# Mutating a minibinder against hypoxanthine phosphoribosyltransferase

The target is a bacterial hypoxanthine phosphoribosyltransferase.

Target sequence: MIQNSRTLFMTRGEISRTIQRMGREIRRDYEGKSPLLVGVLKGSFIFMSDLVREISIPLTVDFVQAQSYVSTESTGQVSIASGPLSGLQDRHVLIVEDIVDTGTTISHLMTLFQEENPASLKLCSFLDKPYRRDVPVKVDYLGIVAPNKFVVGYGMDLDQEHRYLPDLWILGDAGSVA

Starting binder sequence: QDYKYFELVTDKGNVSFVYLDDSSSILKTWKIVVGELKKQYDKHLKAGNYKKAKVAAENIIIFSEFAAERLERQ

Every structure and outcome here is a computed prediction, untested by experiment.

## Trial 1

Problem: The binder takes leucine in place of Tyr3, proline in place of Leu8 and arginine in place of Asn59. The first two have no lasting target contact. Asn59, on helix 2, lies against target Arg133 and hydrogen-bonds to the target backbone at Val135 and Val137. Do these mutations hurt binding?

Solution: Yes, predicted binding suffers greatly, and the starting design remains the parent. No reliable bound structure emerges. Arginine may be too long for those hydrogen bonds, though proline could also distort its loop.

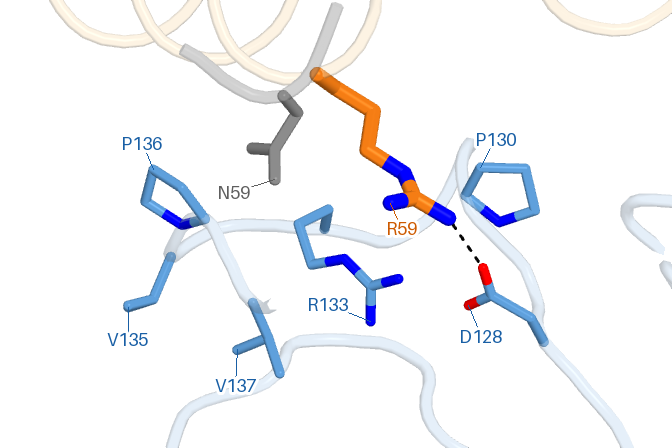
Arginine in place of Asn59 near target Arg133, Val135 and Val137, with the old side chain gray, the new one orange and target residues blue. Throughout, dashed lines are the polar contacts of just the one model drawn; the description keeps to bonds found in a majority of the models.

## Trial 2

Problem: Loop residue Tyr19 touches target Met10, Glu14 and Ile144; Leu20 meets target Arg21 and Leu142; Ile62 covers target Pro136 through Lys138. May I ask whether leucine in place of Tyr19, glutamine in place of Leu20 and glutamate in place of Ile62 loosen the binder's hold?

Solution: Yes, the predicted hold is much reduced, so the parent stays. The variant cannot be placed with confidence, and lost hydrophobic contact is only a possible cause.

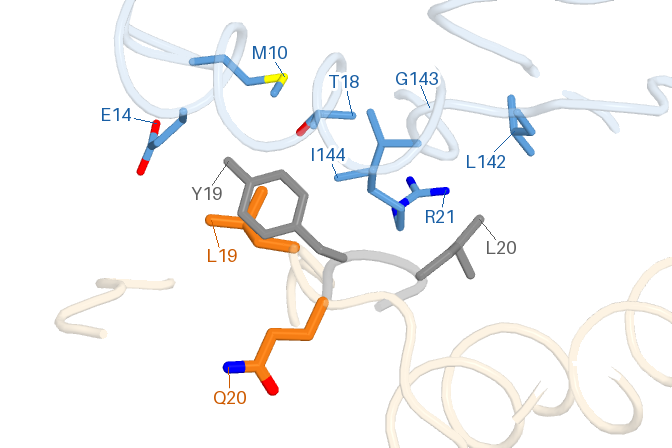
Leucine in place of Tyr19 and glutamine in place of Leu20, overlaid on the parent's pose near target Met10, Arg21 and Ile144.

## Trial 3

Problem: Leu37, on helix 1, rests against target Tyr131. Arg70, on helix 2, forms a salt bridge with target Glu25 but sits near the target's positive Arg21. Do alanine in place of Leu37 and glutamate in place of Arg70 make the binder less effective?

Solution: Yes, it is predicted to be far less effective, and both are dropped. No dependable pose appears, but glutamate plausibly repels target Glu25, while alanine offers less surface.

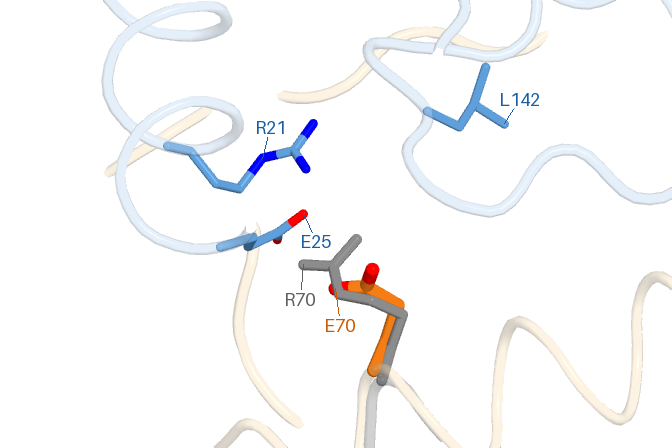
Glutamate in place of Arg70, overlaid on the parent's pose near target Arg21 and Glu25.

## Trial 4

Problem: Thr29 and Phe63 both touch target Val145, and Gln40 hydrogen-bonds to the backbone of target Tyr131. Suppose we can afford only variants that improve binding. Does one with tryptophan in place of Thr29 and methionine in place of both Gln40 and Phe63 qualify?

Solution: It doesn't; predicted binding falls sharply. Tryptophan might crowd target Val145, but without a trustworthy structure the cause stays open.

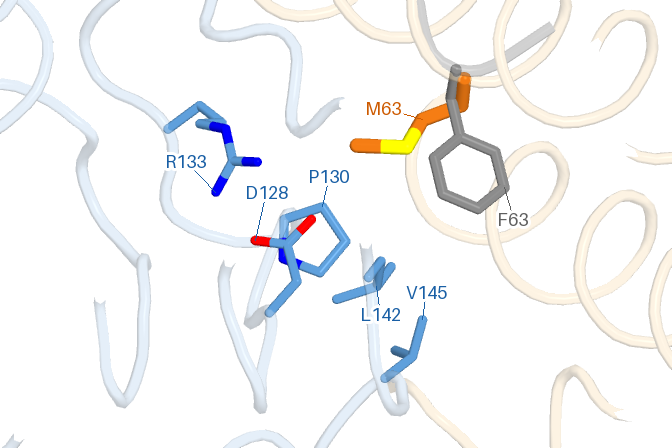
Methionine in place of Phe63 near target Pro130, Leu142 and Val145.

## Trial 5

Problem: Ile62, on helix 2, lies over target Pro136, Val137 and Lys138. What does asparagine in place of Ile62 do to affinity?

Solution: It raises predicted affinity, and this variant becomes the parent. Asn62 still touches target Val137 and Lys138 and adds a hydrogen bond to the Val137 backbone. The binder shifts, bringing its Phe6 onto target Val145. An amide probably suits this target loop because it can pair with exposed backbone, which a hydrocarbon cannot.

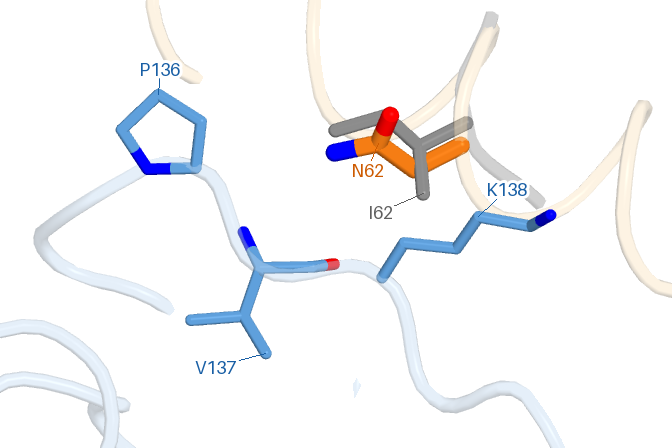
Asparagine in place of Ile62 beside target Pro136, Val137 and Lys138.

## Trial 6

Problem: Val18 grazes target Ile144, while Arg70 and Arg73 form salt bridges with target Glu25 and Asp29, respectively. Weaker or stronger: the binder with isoleucine in place of Val18 and lysine in place of both Arg70 and Arg73?

Solution: Weaker, by prediction, so the parent stands. None of the new residues keeps a lasting contact, and the shifted binder loses contacts through Phe6 and Phe63. The missing salt bridges probably contribute.

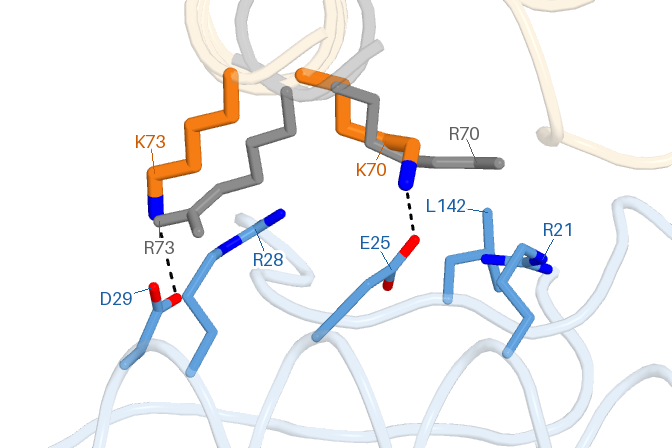
Lysine in place of both Arg70 and Arg73 near target Arg21, Glu25, Arg28 and Asp29.

## Trial 7

Problem: Phe6 covers target Val145 through Pro147, Asn59 bonds to the target backbone, Glu65 brushes target Lys138, and Phe66 rests on target Leu142. Do leucine in place of both Phe6 and Phe66 and arginine in place of both Asn59 and Glu65 hurt binding?

Solution: Yes, predicted binding is badly hurt, and all four are discarded. No credible pose results. Arg59, shared with trial 1, is a suspect, though it is never tested alone.

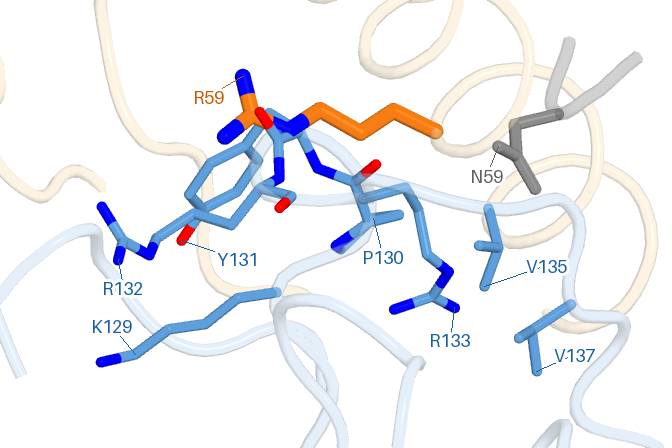
Arginine in place of Asn59, overlaid on the parent's pose near target Arg133, Val135 and Val137.

## Trial 8

Problem: Asn59 grips the target backbone, Phe63 touches target Pro130 and Val145, and Arg70 and Arg73 pair with target Glu25 and Asp29. Might lysine in place of both Asn59 and Arg73, alanine in place of Phe63 and glutamate in place of Arg70 reduce the hold?

Solution: Yes, the predicted hold is greatly reduced, and we keep the parent. The variant's placement is uncertain. Hydrogen bonding, hydrophobic contact and charge pairing may all suffer together.

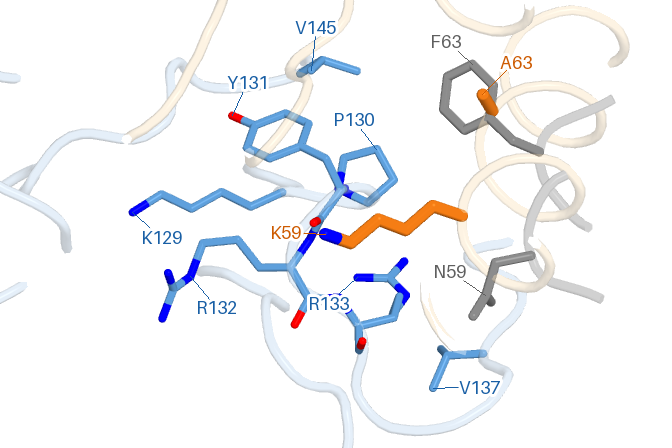
Lysine in place of Asn59 and alanine in place of Phe63, overlaid on the parent's pose near target Pro130, Val137 and Val145.

## Trial 9

Problem: Phe6 touches target Val145 through Pro147, Glu58 meets target Pro136, Phe66 covers target Leu142, and Glu69 pairs with target Lys138. Do leucine in place of Phe6, asparagine in place of Glu58, histidine in place of Phe66 and tryptophan in place of Glu69 render the binder less effective?

Solution: Yes, less effective in the prediction; none is kept. Leu6 reaches only target Pro147, while Asn58 and His66 retain the old partners. Trp69 lies against target Glu25 and Tyr141, and binder Glu65 takes over the salt bridge. Reduced hydrophobic surface at positions 6 and 66 may explain the decline.

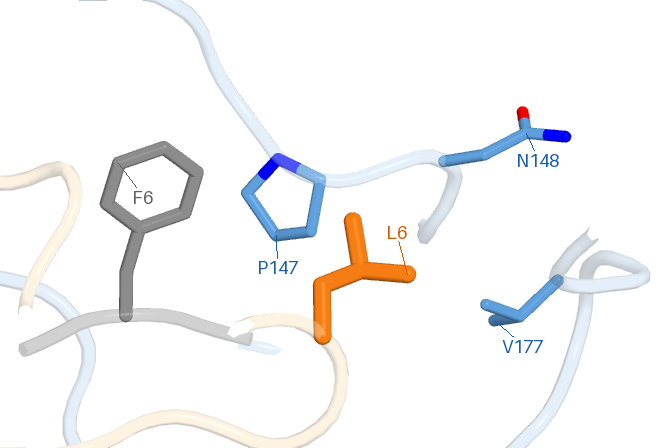
Leucine in place of Phe6 near target Pro147 and Asn148, with the parent overlaid on the new pose.

## Trial 10

Problem: Phe6 still lies along target Val145 through Pro147. Arg73 pairs with target Asp29, close to the target's positive Arg28. If our budget covers only improvements, do tyrosine in place of Phe6 and lysine in place of Arg73 qualify?

Solution: They qualify; predicted binding goes up, giving a new parent. Tyr6 moves onto target Phe9 and hydrogen-bonds to its backbone. Lys73 keeps the salt bridge without the close approach to target Arg28's charge, and binder Arg70 gains a bond to the backbone of target Asp140. Added hydrogen bonds and eased repulsion could both help.

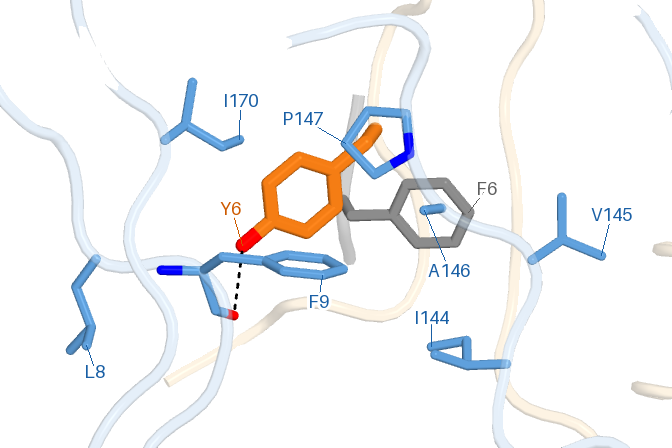
Tyrosine in place of Phe6 near target Phe9, Val145 and Pro147.

## Trial 11

Problem: Val18 skims target Ile144, Tyr19 touches target Met10 and Ile144, Gln40 bonds to the backbone of target Tyr131, and Glu58 meets target Pro136. What happens to affinity with leucine in place of Val18 and lysine in place of each of Tyr19, Gln40 and Glu58?

Solution: Predicted affinity rises, and all four carry forward. Leu18 settles against target Val145, their backbones hydrogen-bonded. Lys40 bonds to the target backbone at both Tyr131 and Arg133, and Lys58 stays on target Pro136. The new bonds probably outweigh the losses, which include most of position 19's contact.

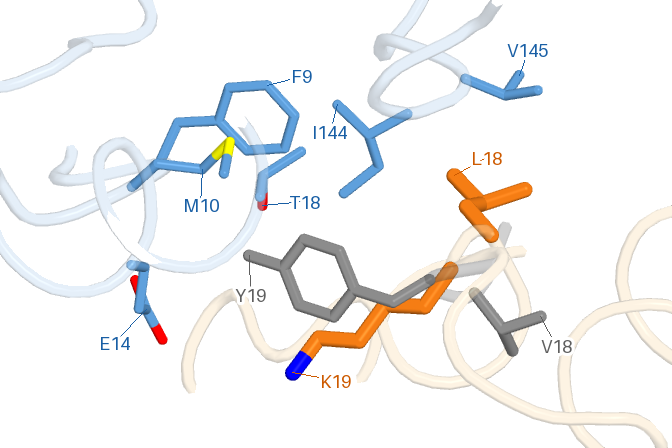
Leucine in place of Val18 and lysine in place of Tyr19 near target Met10, Ile144 and Val145.

## Trial 12

Problem: Tyr6 now has no lasting contact, Leu18 pairs with target Val145, and Asn59 bonds to target Val135 and Val137. Weaker or stronger: the binder with alanine in place of Tyr6, isoleucine in place of Leu18 and glutamine in place of Asn59?

Solution: Far weaker, as modelled, so the parent is unchanged. Ala6 makes no lasting contact, and Ile18 loses the backbone pairing. Gln59 loses the bond to target Val135, and neighboring Asn62 lets go of target Val137. Glutamine keeps the amide but is one carbon longer, suggesting that reach matters here.

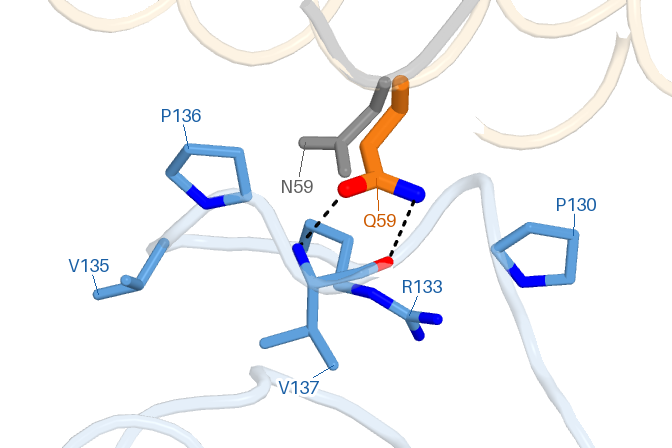
Glutamine in place of Asn59 near target Arg133, Val135, Pro136 and Val137.

## Trial 13

Problem: The binder's loop residues Tyr6, Val15 and Ser16 all lack a consistent target partner. Do glycine in place of Tyr6, threonine in place of Val15 and glutamate in place of Ser16 hurt binding?

Solution: No, they help predicted binding, and this becomes the parent. Gly6 remains without a partner, while Thr15 and Glu16 only brush the target around Pro147. The pose shifts, bringing binder Leu8 onto target Phe150 but binder Asp2 near the like-charged target Asp101. These contacts do not clearly explain the gain.

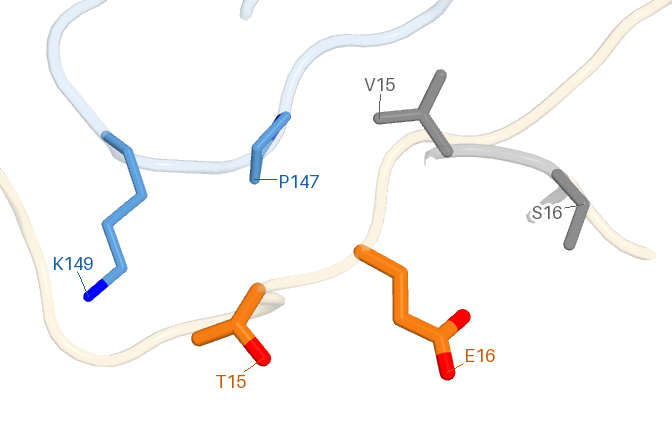
Threonine in place of Val15 and glutamate in place of Ser16 near target Pro147 and Lys149, with the parent overlaid on the new pose.

## Trial 14

Problem: Leu18 and Phe63 both press against target Val145. If I may ask, do asparagine in place of Leu18 and aspartate in place of Phe63 reduce the binder's hold?

Solution: Yes, the predicted hold drops steeply, and neither is kept. Asn18 loses the backbone pairing, Asp63 has no stable partner, and binder Leu8 and Phe17 lose contacts too. Small polar groups probably make poor cover for a hydrophobic valine.

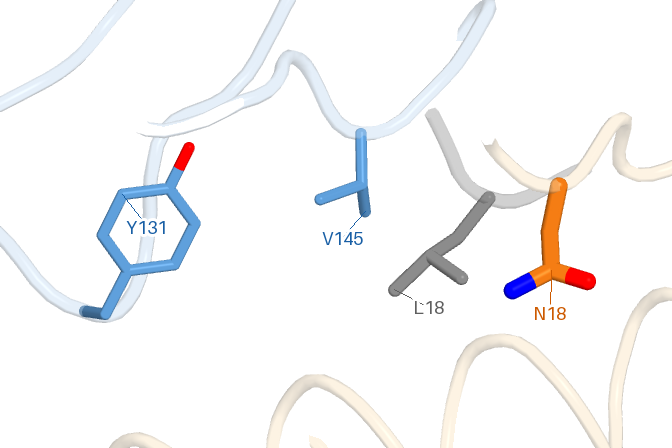
Asparagine in place of Leu18 near target Tyr131 and Val145.

## Trial 15

Problem: Phe66, on helix 2, lies across target Asp140 and Leu142. Does lysine in place of Phe66 render the binder less effective?

Solution: Yes, far less effective by prediction, so Phe66 stays. Lys66 hydrogen-bonds to the backbone of target Asp140 but leaves target Leu142. The binder shifts, and its Asp21 loses a salt bridge with target Arg21. This lone mutation suggests that a hydrogen bond cannot replace the ring's hydrophobic contact.

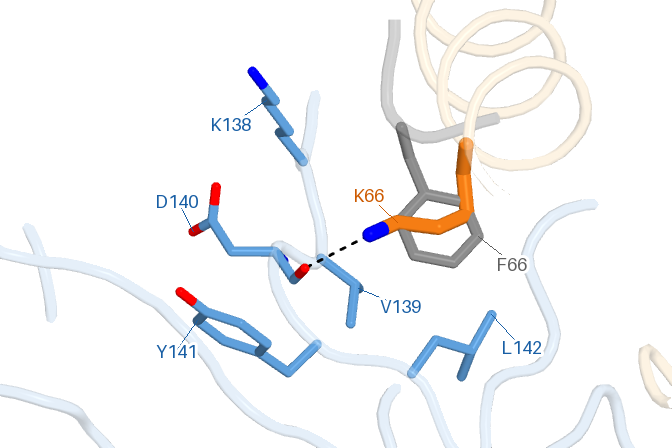
Lysine in place of Phe66 near target Asp140 and Leu142.

## Trial 16

Problem: Glu16 skims target Val145 through Pro147, Leu18 pairs with target Val145, and Phe66 covers target Asp140 and Leu142. If we pay only for better binding, do tyrosine in place of Glu16, isoleucine in place of Leu18 and glutamate in place of Phe66 qualify?

Solution: They don't; predicted binding goes down. Tyr16 finds no lasting partner, and Ile18 again lacks the backbone pairing. Glu66 leaves target Leu142 and bonds to the backbone of target Val139, near the target's negative Asp128. Lost contacts and repulsion may both contribute.

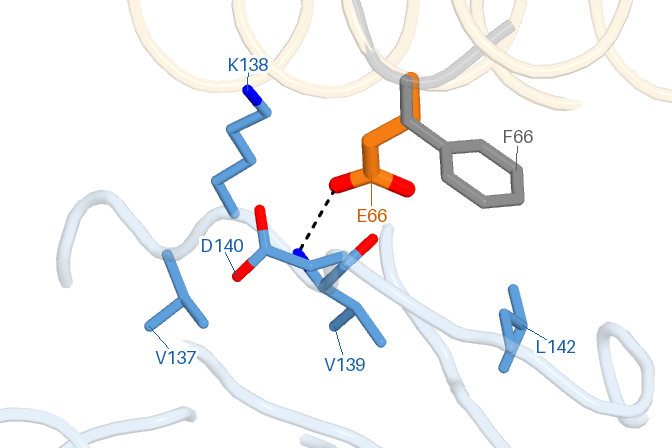
Glutamate in place of Phe66 near target Lys138, Val139 and Leu142.

## What this target wants

The best design comes from trial 13 and is predicted to bind far better than the starting binder.

Final sequence: QDYKYGELVTDKGNTEFLKLDDSSSILKTWKIVVGELKKKYDKHLKAGNYKKAKVAAKNIINFSEFAAERLEKQ

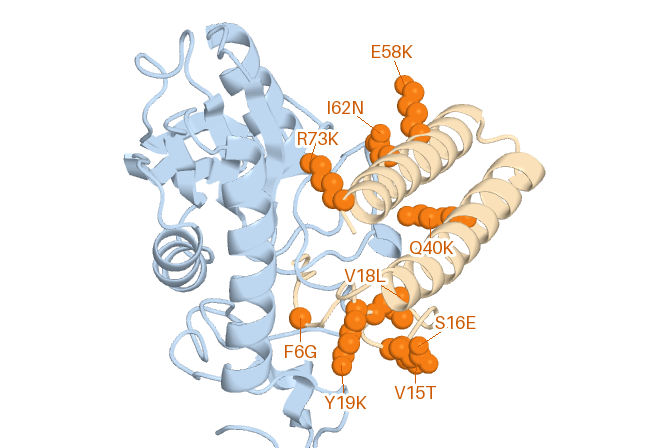
The final complex, with the target pale blue, the binder pale orange and side chains that differ from the start as orange spheres.

The predictions favor hydrogen bonds to the target's loop backbone from Tyr131 to Val137, supplied by binder Lys40, Asn59 and Asn62. Short amides appear to suit positions 59 and 62. Asn62 is the only gain isolated by a single mutation, and every variant with a longer residue at 59 fares far worse, though always alongside other changes.

They also favor hydrophobic cover for target Val145, from binder Leu18, Val33 and Phe63, and for target Leu142, from binder Leu20 and Phe66. Among the residues tried at position 18, only leucine gives the backbone pairing. Positive side chains at binder positions 70 and 73 complement target Glu25 and Asp29, with arginine at 70 and lysine at 73 the favored combination.

The predictions argue against lengthening Asn59, placing isoleucine at 18 or glutamate at 70, and trading the rings at 63 and 66 for charged side chains.